# Redesigning a helical minibinder against a Halomonas phasin

The starting design was a 72-residue minibinder whose two helices lay along the helices of its target, a phasin family protein from Halomonas. All structures were computed, and each effect reflects a model's rating of the predicted interface, not a measurement.

Target sequence: MSQTTSPNVNASFERLVAAPYRSYADLVLEYCQKLSAAQNDAIRAGTDLGMAQARTWLEARDIESFQLVVESQQKTSQDVSERFKGDADRIVALSREYAQKGQQLVQKNLKSLTANAS

Starting binder: MSKKKKKLAKEIIDLAAKNIAFPVAIKAAFAAAASSSPSDSKKTAEKADTLIGGWQDTLKELKKLIKKLKKS

The two are predicted to dock like this:
């Protein structure tokens, strides 16, 4: 489409097509940013837990401290399992939220396009 | 050191070395599960559960061996 096209045609294209399309692109970008942040938070938490667990073995110098490290890791392993499930649930919920927003936006855009026979 | 204590110490060292690797493997499973499609995410989550279970099993065995060594 040329920029020398009639201003009336360009204004109608902007209102009926380009602006709705940009709104969809904005929604997709927002979802990707939030999804990436949630995934990075989960990875960072796993890394921090892994490093902290590995470092506790450096503190085991005798039988008693060895036993304490093992018992500490048993408690932490349960917390890791619960954290993993929570992170997965959060990512699923985020994806469902944006799937709903996307469906509503697509339906709105299709309704507008079919009404105008574009 | 008695042969019994030597054997227990070797088993503990072997399991501890294995145990140190579990957090790294679990981190990789978190990353894979977090970045997967919904259908692939279920399979990856099952693999992560298996790794966590293995970590917990290793810790249980370590706990038993340490108690044996303390009493020997």
């Amino acid at each position: 489409m040329s920029q020398t096209t009639s201003p009336n045609v360009n204004a109608s294209f902007e209102r009926l097509v380009a602006a709705p399309y940009r709104s969809y692109a904005d929604l997709v970008l927002e979802y990707c940013q939030k999804l990436s942040a949630a995934q990075n938070d989960a990875i960072r938490a796993g890394t921090d837990l892994g490093m902290a667990q590995a470092r506790t073995w450096l503190e085991a110098r005798d039988i008693e401290s060895f036993q304490l490290v093992v018992e500490s890791q048993q408690k932490t392993s349960q917390d890791v399992s619960e954290r993993f499930k929570g992170d997965a649930d959060r990512i699923v919920a985020l994806s469902r939220e944006y799937a709903q927003k996307g469906q509503q936006l697509v339906q709105k855009n299709l309704k507008s396009l079919t009404a105008n026979a574009s | 050191m008695s042969k019994k204590k030597k054997k227990l110490a070797k088993e503990i060292i072997d399991l501890a070395a294995k145990n140190i690797a579990f957090p790294v493997a679990i981190k990789a499973a978190f990353a894979a599960a977090a970045s997967s499609s919904p259908s692939d995410s279920k399979k990856t989550a099952e693999k992560a559960d298996t790794l966590i279970g293995g970590w917990q099993d290793t810790l249980k065995e370590l706990k038993k061996l340490i108690k044996k060594l303390k009493k020997s």

At one end of the interface, binder Phe30, Ala33, Ala45 and Ala48 gathered around target Phe84. In the middle, binder Ala16, Asn19 and Ile20 met target Trp57, while binder Trp55 lay against target Gln53, Ser77 and Val80. At the other end, the binder's C-terminal turns covered target Ile63, Phe66 and Gln67.

## Around target Phe84 and along the helices

Step 1 combined the binder mutations I13Y, P23I and A33L. Ile13 had no steady partner, Pro23 touched target Gly50 and Gln53, and Ala33 touched target Phe84. The variant was predicted to bind better and became the best design so far. Leu33 reached target Phe84, Asp87, Ala88 and Ile91, whereas Ile23 kept only target Gln53 and Tyr13 stayed free. Leucine's wider coverage of a largely nonpolar patch was a plausible cause, though no mutation was isolated.

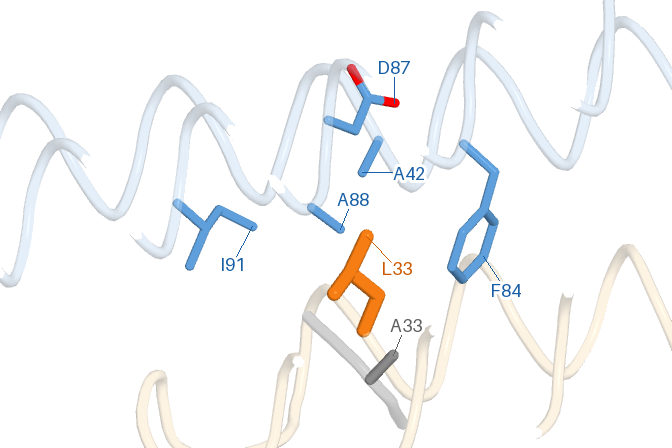
A33L beside target Phe84, Asp87, Ala88 and Ile91, with the old side chain gray, the new one orange and target residues blue. Each close-up shows one of several predicted models, with close polar atoms joined by dashes; a bond that most other predictions lack is treated as absent in the text.

Step 2 made A45V alone, where the alanine only grazed target Phe84 and Ala88. Predicted affinity was higher, and the mutation was kept. Val45 settled against Phe84, so its extra methyl groups probably closed a gap beside the ring.

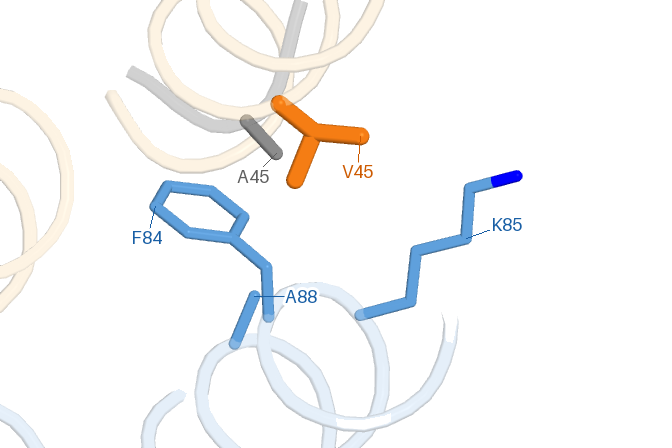
A45V with target Phe84, Lys85 and Ala88.

Step 3 tried A9M at an alanine with no lasting target contact. Predicted binding was essentially unchanged, and the mutation was set aside. The methionine found no partner either, which likely explained the indifference.

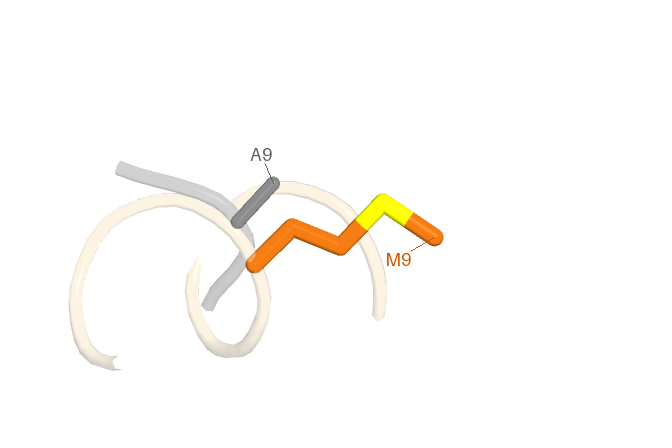
A9M, with no target residue near enough to draw.

Step 4 brought L33F, K63T and I66L. Leu33 covered the target's Phe84 patch, Lys63 brushed target Val70, Glu71 and Gln74, and Ile66 rested on target Phe66 and Gln67. This design was predicted to bind worse and was dropped. Phe33 gained target Ala42 but lost Asp87, Thr63 hydrogen-bonded to target Gln74, and Leu66 kept the same partners. Nearby binder residues Lys27, Ala29 and Phe30 lost contacts, hinting that the rigid ring crowded them.

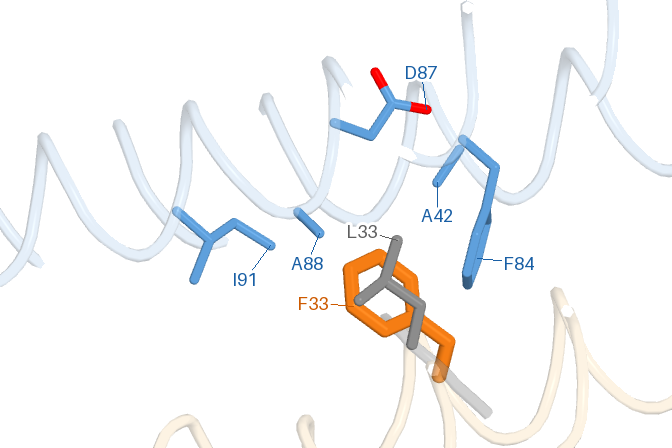
L33F among target Ala42, Phe84, Asp87, Ala88 and Ile91.

In step 5, the mutations were A29G, F30T and D49V. Ala29 touched target Phe84, Phe30 spanned target Ala42, Ala45, Gly46, Val80, Arg83 and Phe84, and Asp49 formed a salt bridge with target Lys85. Predicted affinity was much lower, so none was retained. Thr30 reached only target Ala42 and Ile43, while Gly29 and Val49 held nothing. Losing a ring that bridged target helices probably hurt, and glycine may also have loosened the binder's helix.

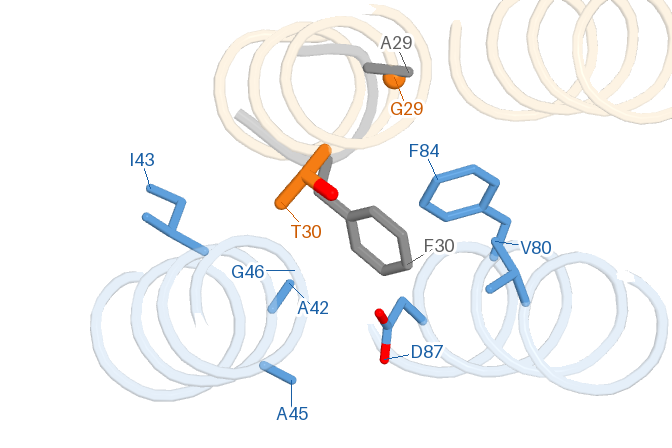
F30T and A29G near target Ala42, Ile43, Val80 and Phe84.

Step 6 changed the second helix with T44I, A48H and Q56R. Thr44 and Ala48 flanked target Phe84, and Gln56 hydrogen-bonded to target Ser77. Predicted binding was weaker, and the set was discarded. The replacements kept those partners and His48 added target Val80, but hydrogen bonds from binder Asn19 to target Trp57 and from binder Trp55 to target Gln73 disappeared. The added bulk may have disturbed the middle of the interface.

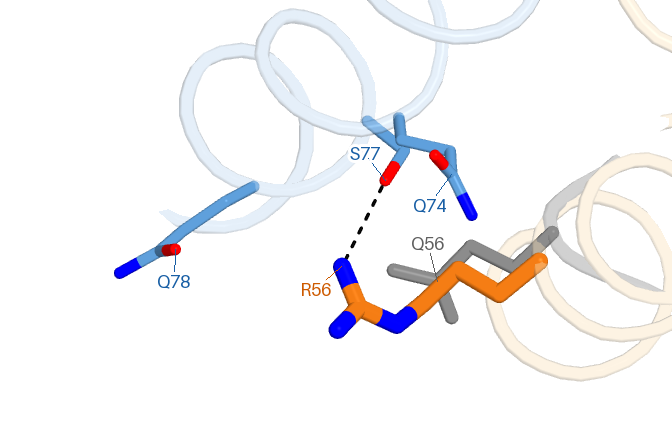
Q56R beside target Gln74, Ser77 and Gln78.

Step 7 tested F30M alone, replacing the ring that stretched from target Ala42 across to Phe84. The variant was predicted to bind far worse, so phenylalanine stayed. Met30 touched only target Phe84. Being hydrophobic was evidently not enough: a thin, flexible chain seemed unable to fill the space of a broad, flat ring.

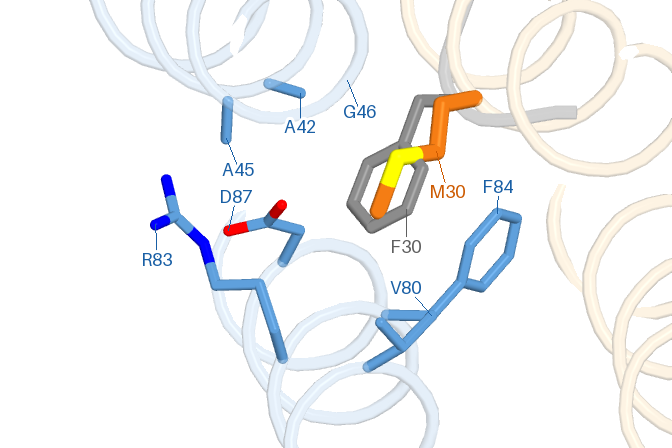
F30M amid target Ala42, Gly46, Val80, Arg83 and Phe84.

## Target Trp57 and both ends of the interface

Step 8 joined A9M with I12L and N19A. Ala9 was free, Ile12 lay on target Phe66, and Asn19 hydrogen-bonded to target Trp57 and Gln73. Predicted binding was stronger, making this the best design so far. Met9 remained free, Leu12 kept Phe66 and Ala19 just skimmed Trp57, while binder Ile26 and Trp55 picked up target Leu49. Since A9M had been neutral alone, the other mutations were likelier contributors. A small, helix-favoring alanine may have been worth more than the hydrogen bonds.

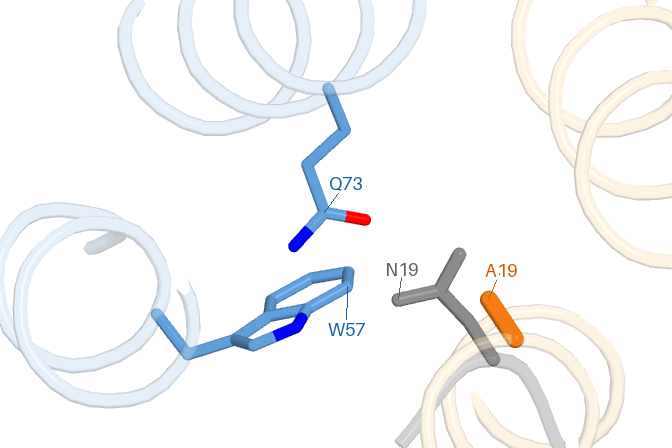
N19A with target Trp57 and Gln73.

Step 9 paired F30L with S41A. Phe30 still bridged the target helices, and Ser41 lightly touched target Val92. Predicted affinity came out far lower, and neither was kept. Ala41 had no steady contact, and Leu30, like methionine before it, held only target Phe84, again suggesting that the site needed the ring.

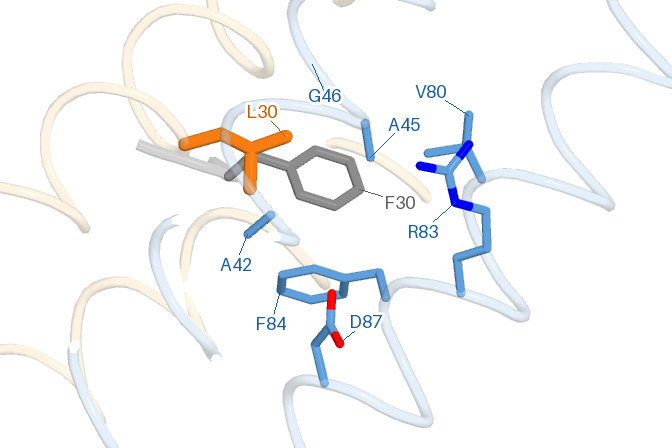
F30L among target Ala42, Gly46, Val80, Arg83 and Phe84.

Step 10 introduced P38Y and the reversal V45A. Pro38 sat against target Ile91 and Ser95, and Val45 against target Phe84. The pair was predicted to bind worse and was rejected. Tyr38 met target Val92 and Ser95 and hydrogen-bonded to Arg96, but binder Ala45 scarcely reached Phe84. Given step 2, losing the valine probably accounted for at least part of the decline.

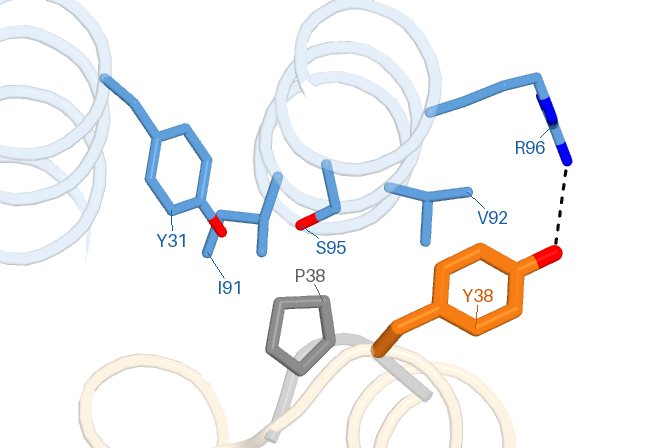
P38Y near target Ile91, Val92, Ser95 and Arg96.

Step 11 shortened side chains with I20A, D49A and L69V. Ile20 touched target Trp57, Asp49 paired with target Lys85, and Leu69 touched target Ile63. Predicted affinity stayed about level, and the best design so far stood. Val69 kept Ile63, while both alanines lost their partners. The salt bridge thus looked dispensable, as exposed ones often are.

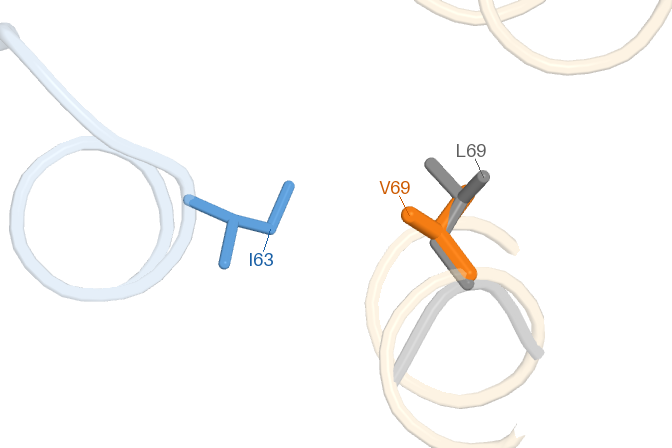
L69V beside target Ile63.

Step 12 made L12W, K60N and K70L. Leu12 rested on target Phe66, Lys60 grazed target Gln74, and Lys70 hydrogen-bonded to target Gln67. Predicted binding was much weaker, and the variant was abandoned. It could not be placed reliably on the target, so contacts offered no explanation. Tryptophan may have been too bulky, but that remained a guess.

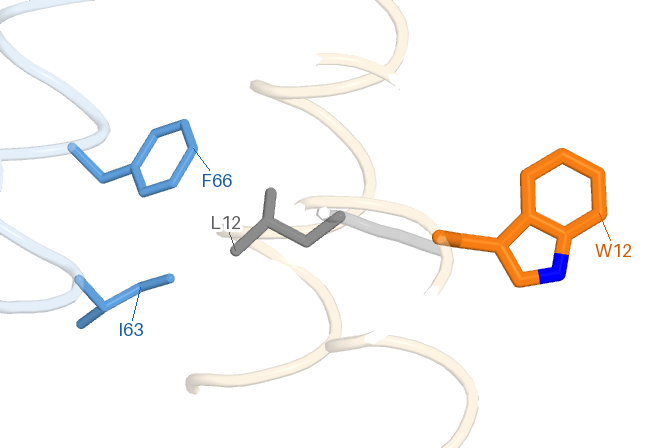
L12W near target Ile63 and Phe66, with the variant laid onto the earlier design's pose.

Step 13 combined L33A, P38R and L69H. Leu33 covered target Phe84, Asp87, Ala88 and Ile91, Pro38 met target Ile91 and Ser95, and Leu69 met target Ile63. Predicted affinity was lower, and all were left behind. The binder shifted: Ala33 faintly touched target Ile43, Arg38 lay on target Leu35, and His69 stayed with Ile63. Removing the nonpolar cover around target Ile91 may have let that end slide.

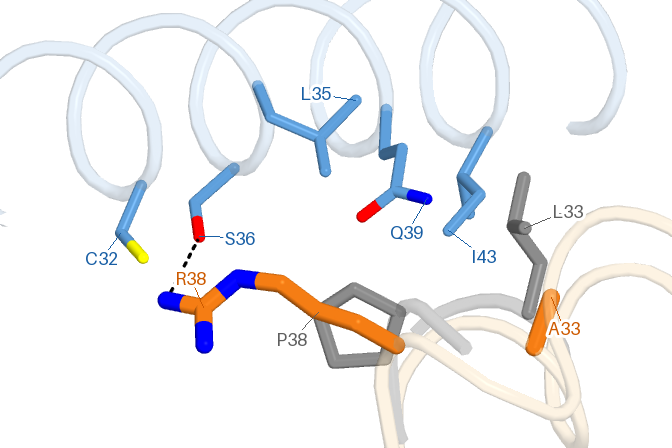
P38R and L33A near target Leu35, Gln39 and Ile43, with the old binder laid onto the new pose.

## From target Phe66 across to Ile43

Step 14 tried V24L and L62A. Val24 had no regular partner, and Leu62 leaned on target Val70. The design was predicted to bind better, and both mutations were carried forward. Leu24 only brushed target Ala54, and Ala62 hardly reached Val70. Elsewhere, however, binder Tyr13 gained target Phe66, and binder Ile20 gained target Ala54 and Leu58. Trimming position 62 perhaps let the first helix settle closer, although the mutations were not tested separately.

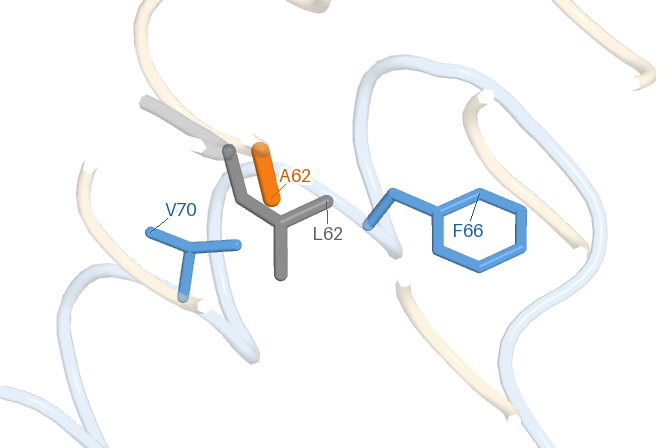
L62A with target Phe66 and Val70.

Step 15 enlarged side chains through A31L, S41V and V45W. Ala31 skimmed target Ile43, Ser41 skimmed target Ala88 and Val92, and Val45 pressed on target Phe84. Predicted binding proved far weaker, and the set was dropped. Leu31 and Val41 firmed up their contacts and Trp45 added target Lys85, yet binder Ala16 and Ile20 came off target Trp57. Extra bulk at one end may have levered the binder away farther along.

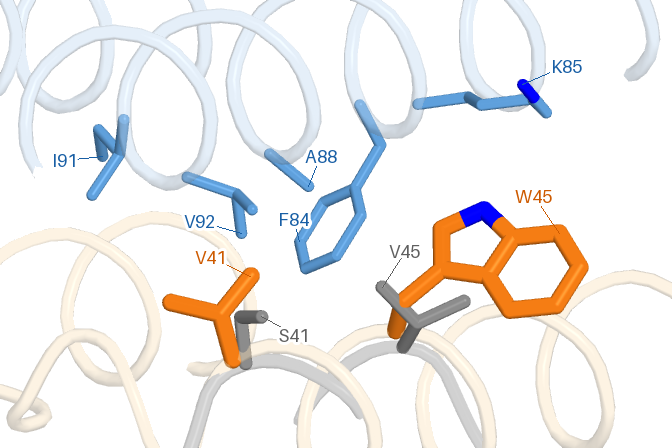
V45W and S41V beside target Phe84, Lys85, Ala88 and Val92.

Step 16 consisted of M9F, K27A and L69W. Met9 by now touched target Ile63, as did Leu69, and Lys27 lay across target Gly46 and Thr47. The variant was predicted to bind much worse and was not adopted. Trp69 kept Ile63, Phe9 lost it, and Ala27 barely reached Gly46. Lysine's long carbon chain may have been useful cover for the glycine, or the new aromatics may have competed for room.

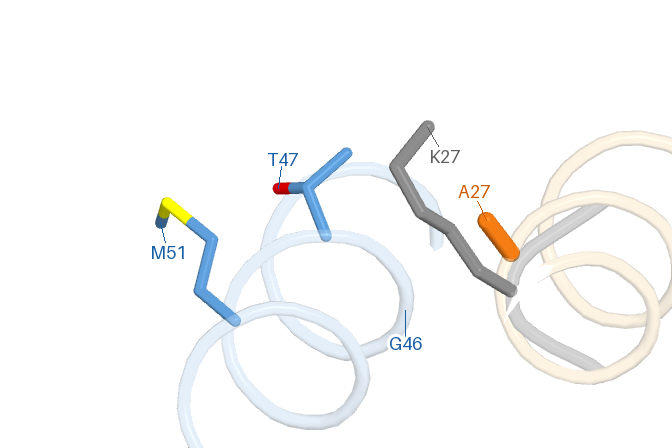
K27A near target Gly46, Thr47 and Met51.

Step 17 made A16I, A19V and L24K. Both alanines rested on target Trp57, and Leu24 grazed target Ala54. Predicted affinity hardly moved, leaving the best design so far in place. Ile16 and Val19 kept Trp57, Ile16 added target Phe66, and Lys24 was free. Binder Ile20 lost target Ala54, Trp57 and Leu58, so gains and losses plausibly cancelled.

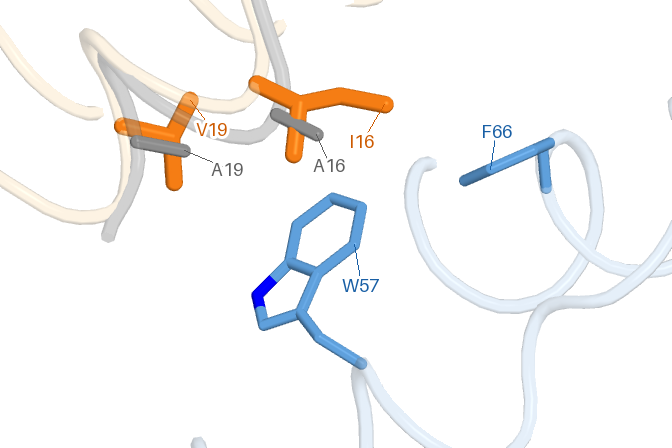
A16I and A19V with target Trp57 and Phe66.

Step 18 grouped F30M, A31W and Q56S. Phe30 bridged from target Ala42 to Phe84, Ala31 lightly met target Ile43, and Gln56 hydrogen-bonded to target Ser77. Predicted binding was far weaker, and none was kept. Met30 again held only Phe84, Trp31 lay on Ile43, and Ser56 lost its partner. Judging from step 7, F30M could have been enough to cause this, and a ring next door did not compensate.

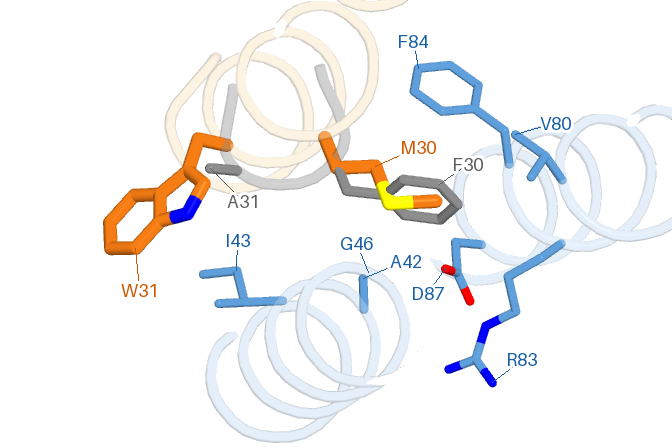
F30M and A31W among target Ala42, Ile43, Val80 and Phe84.

## The whole interface

The best design overall came from step 14 and was predicted to bind far better than the start. It carried A9M, I12L, I13Y, N19A, P23I, V24L, A33L, A45V and L62A.

Final binder: MSKKKKKLMKELYDLAAKAIAFILAIKAAFAALASSSPSDSKKTVEKADTLIGGWQDTLKEAKKLIKKLKKS

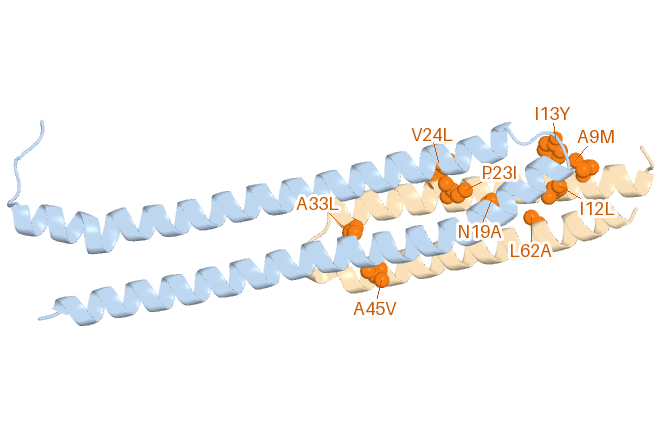
The final complex, with the target pale blue, the binder pale orange and side chains that differ from the start as orange spheres.

The predictions favored closely fitted nonpolar side chains around target Phe84. The clearest evidence supported phenylalanine at binder position 30 to bridge the target helices, and valine at 45. Grouped mutations also pointed to leucine at 33, proline at 38 and a long side chain at 27. Toward target Trp57 and Phe66, the favored binder combined alanines at 19 and 62 with medium-sized Leu12 and Ile20, though trimming Ile20 was tolerated in an earlier background. Binder Ile52, Trp55 and Leu59 lined the center but were never varied.

The binder's Asn19 hydrogen bonds and Asp49 salt bridge appeared optional. The predictions disfavored replacing Phe30, even with other hydrophobic residues, and went against every set that put tryptophan at binder position 12, 31, 45 or 69. Larger side chains often won contacts locally while others were lost along the helix, so the predictions favored added bulk only where there seemed to be room for it.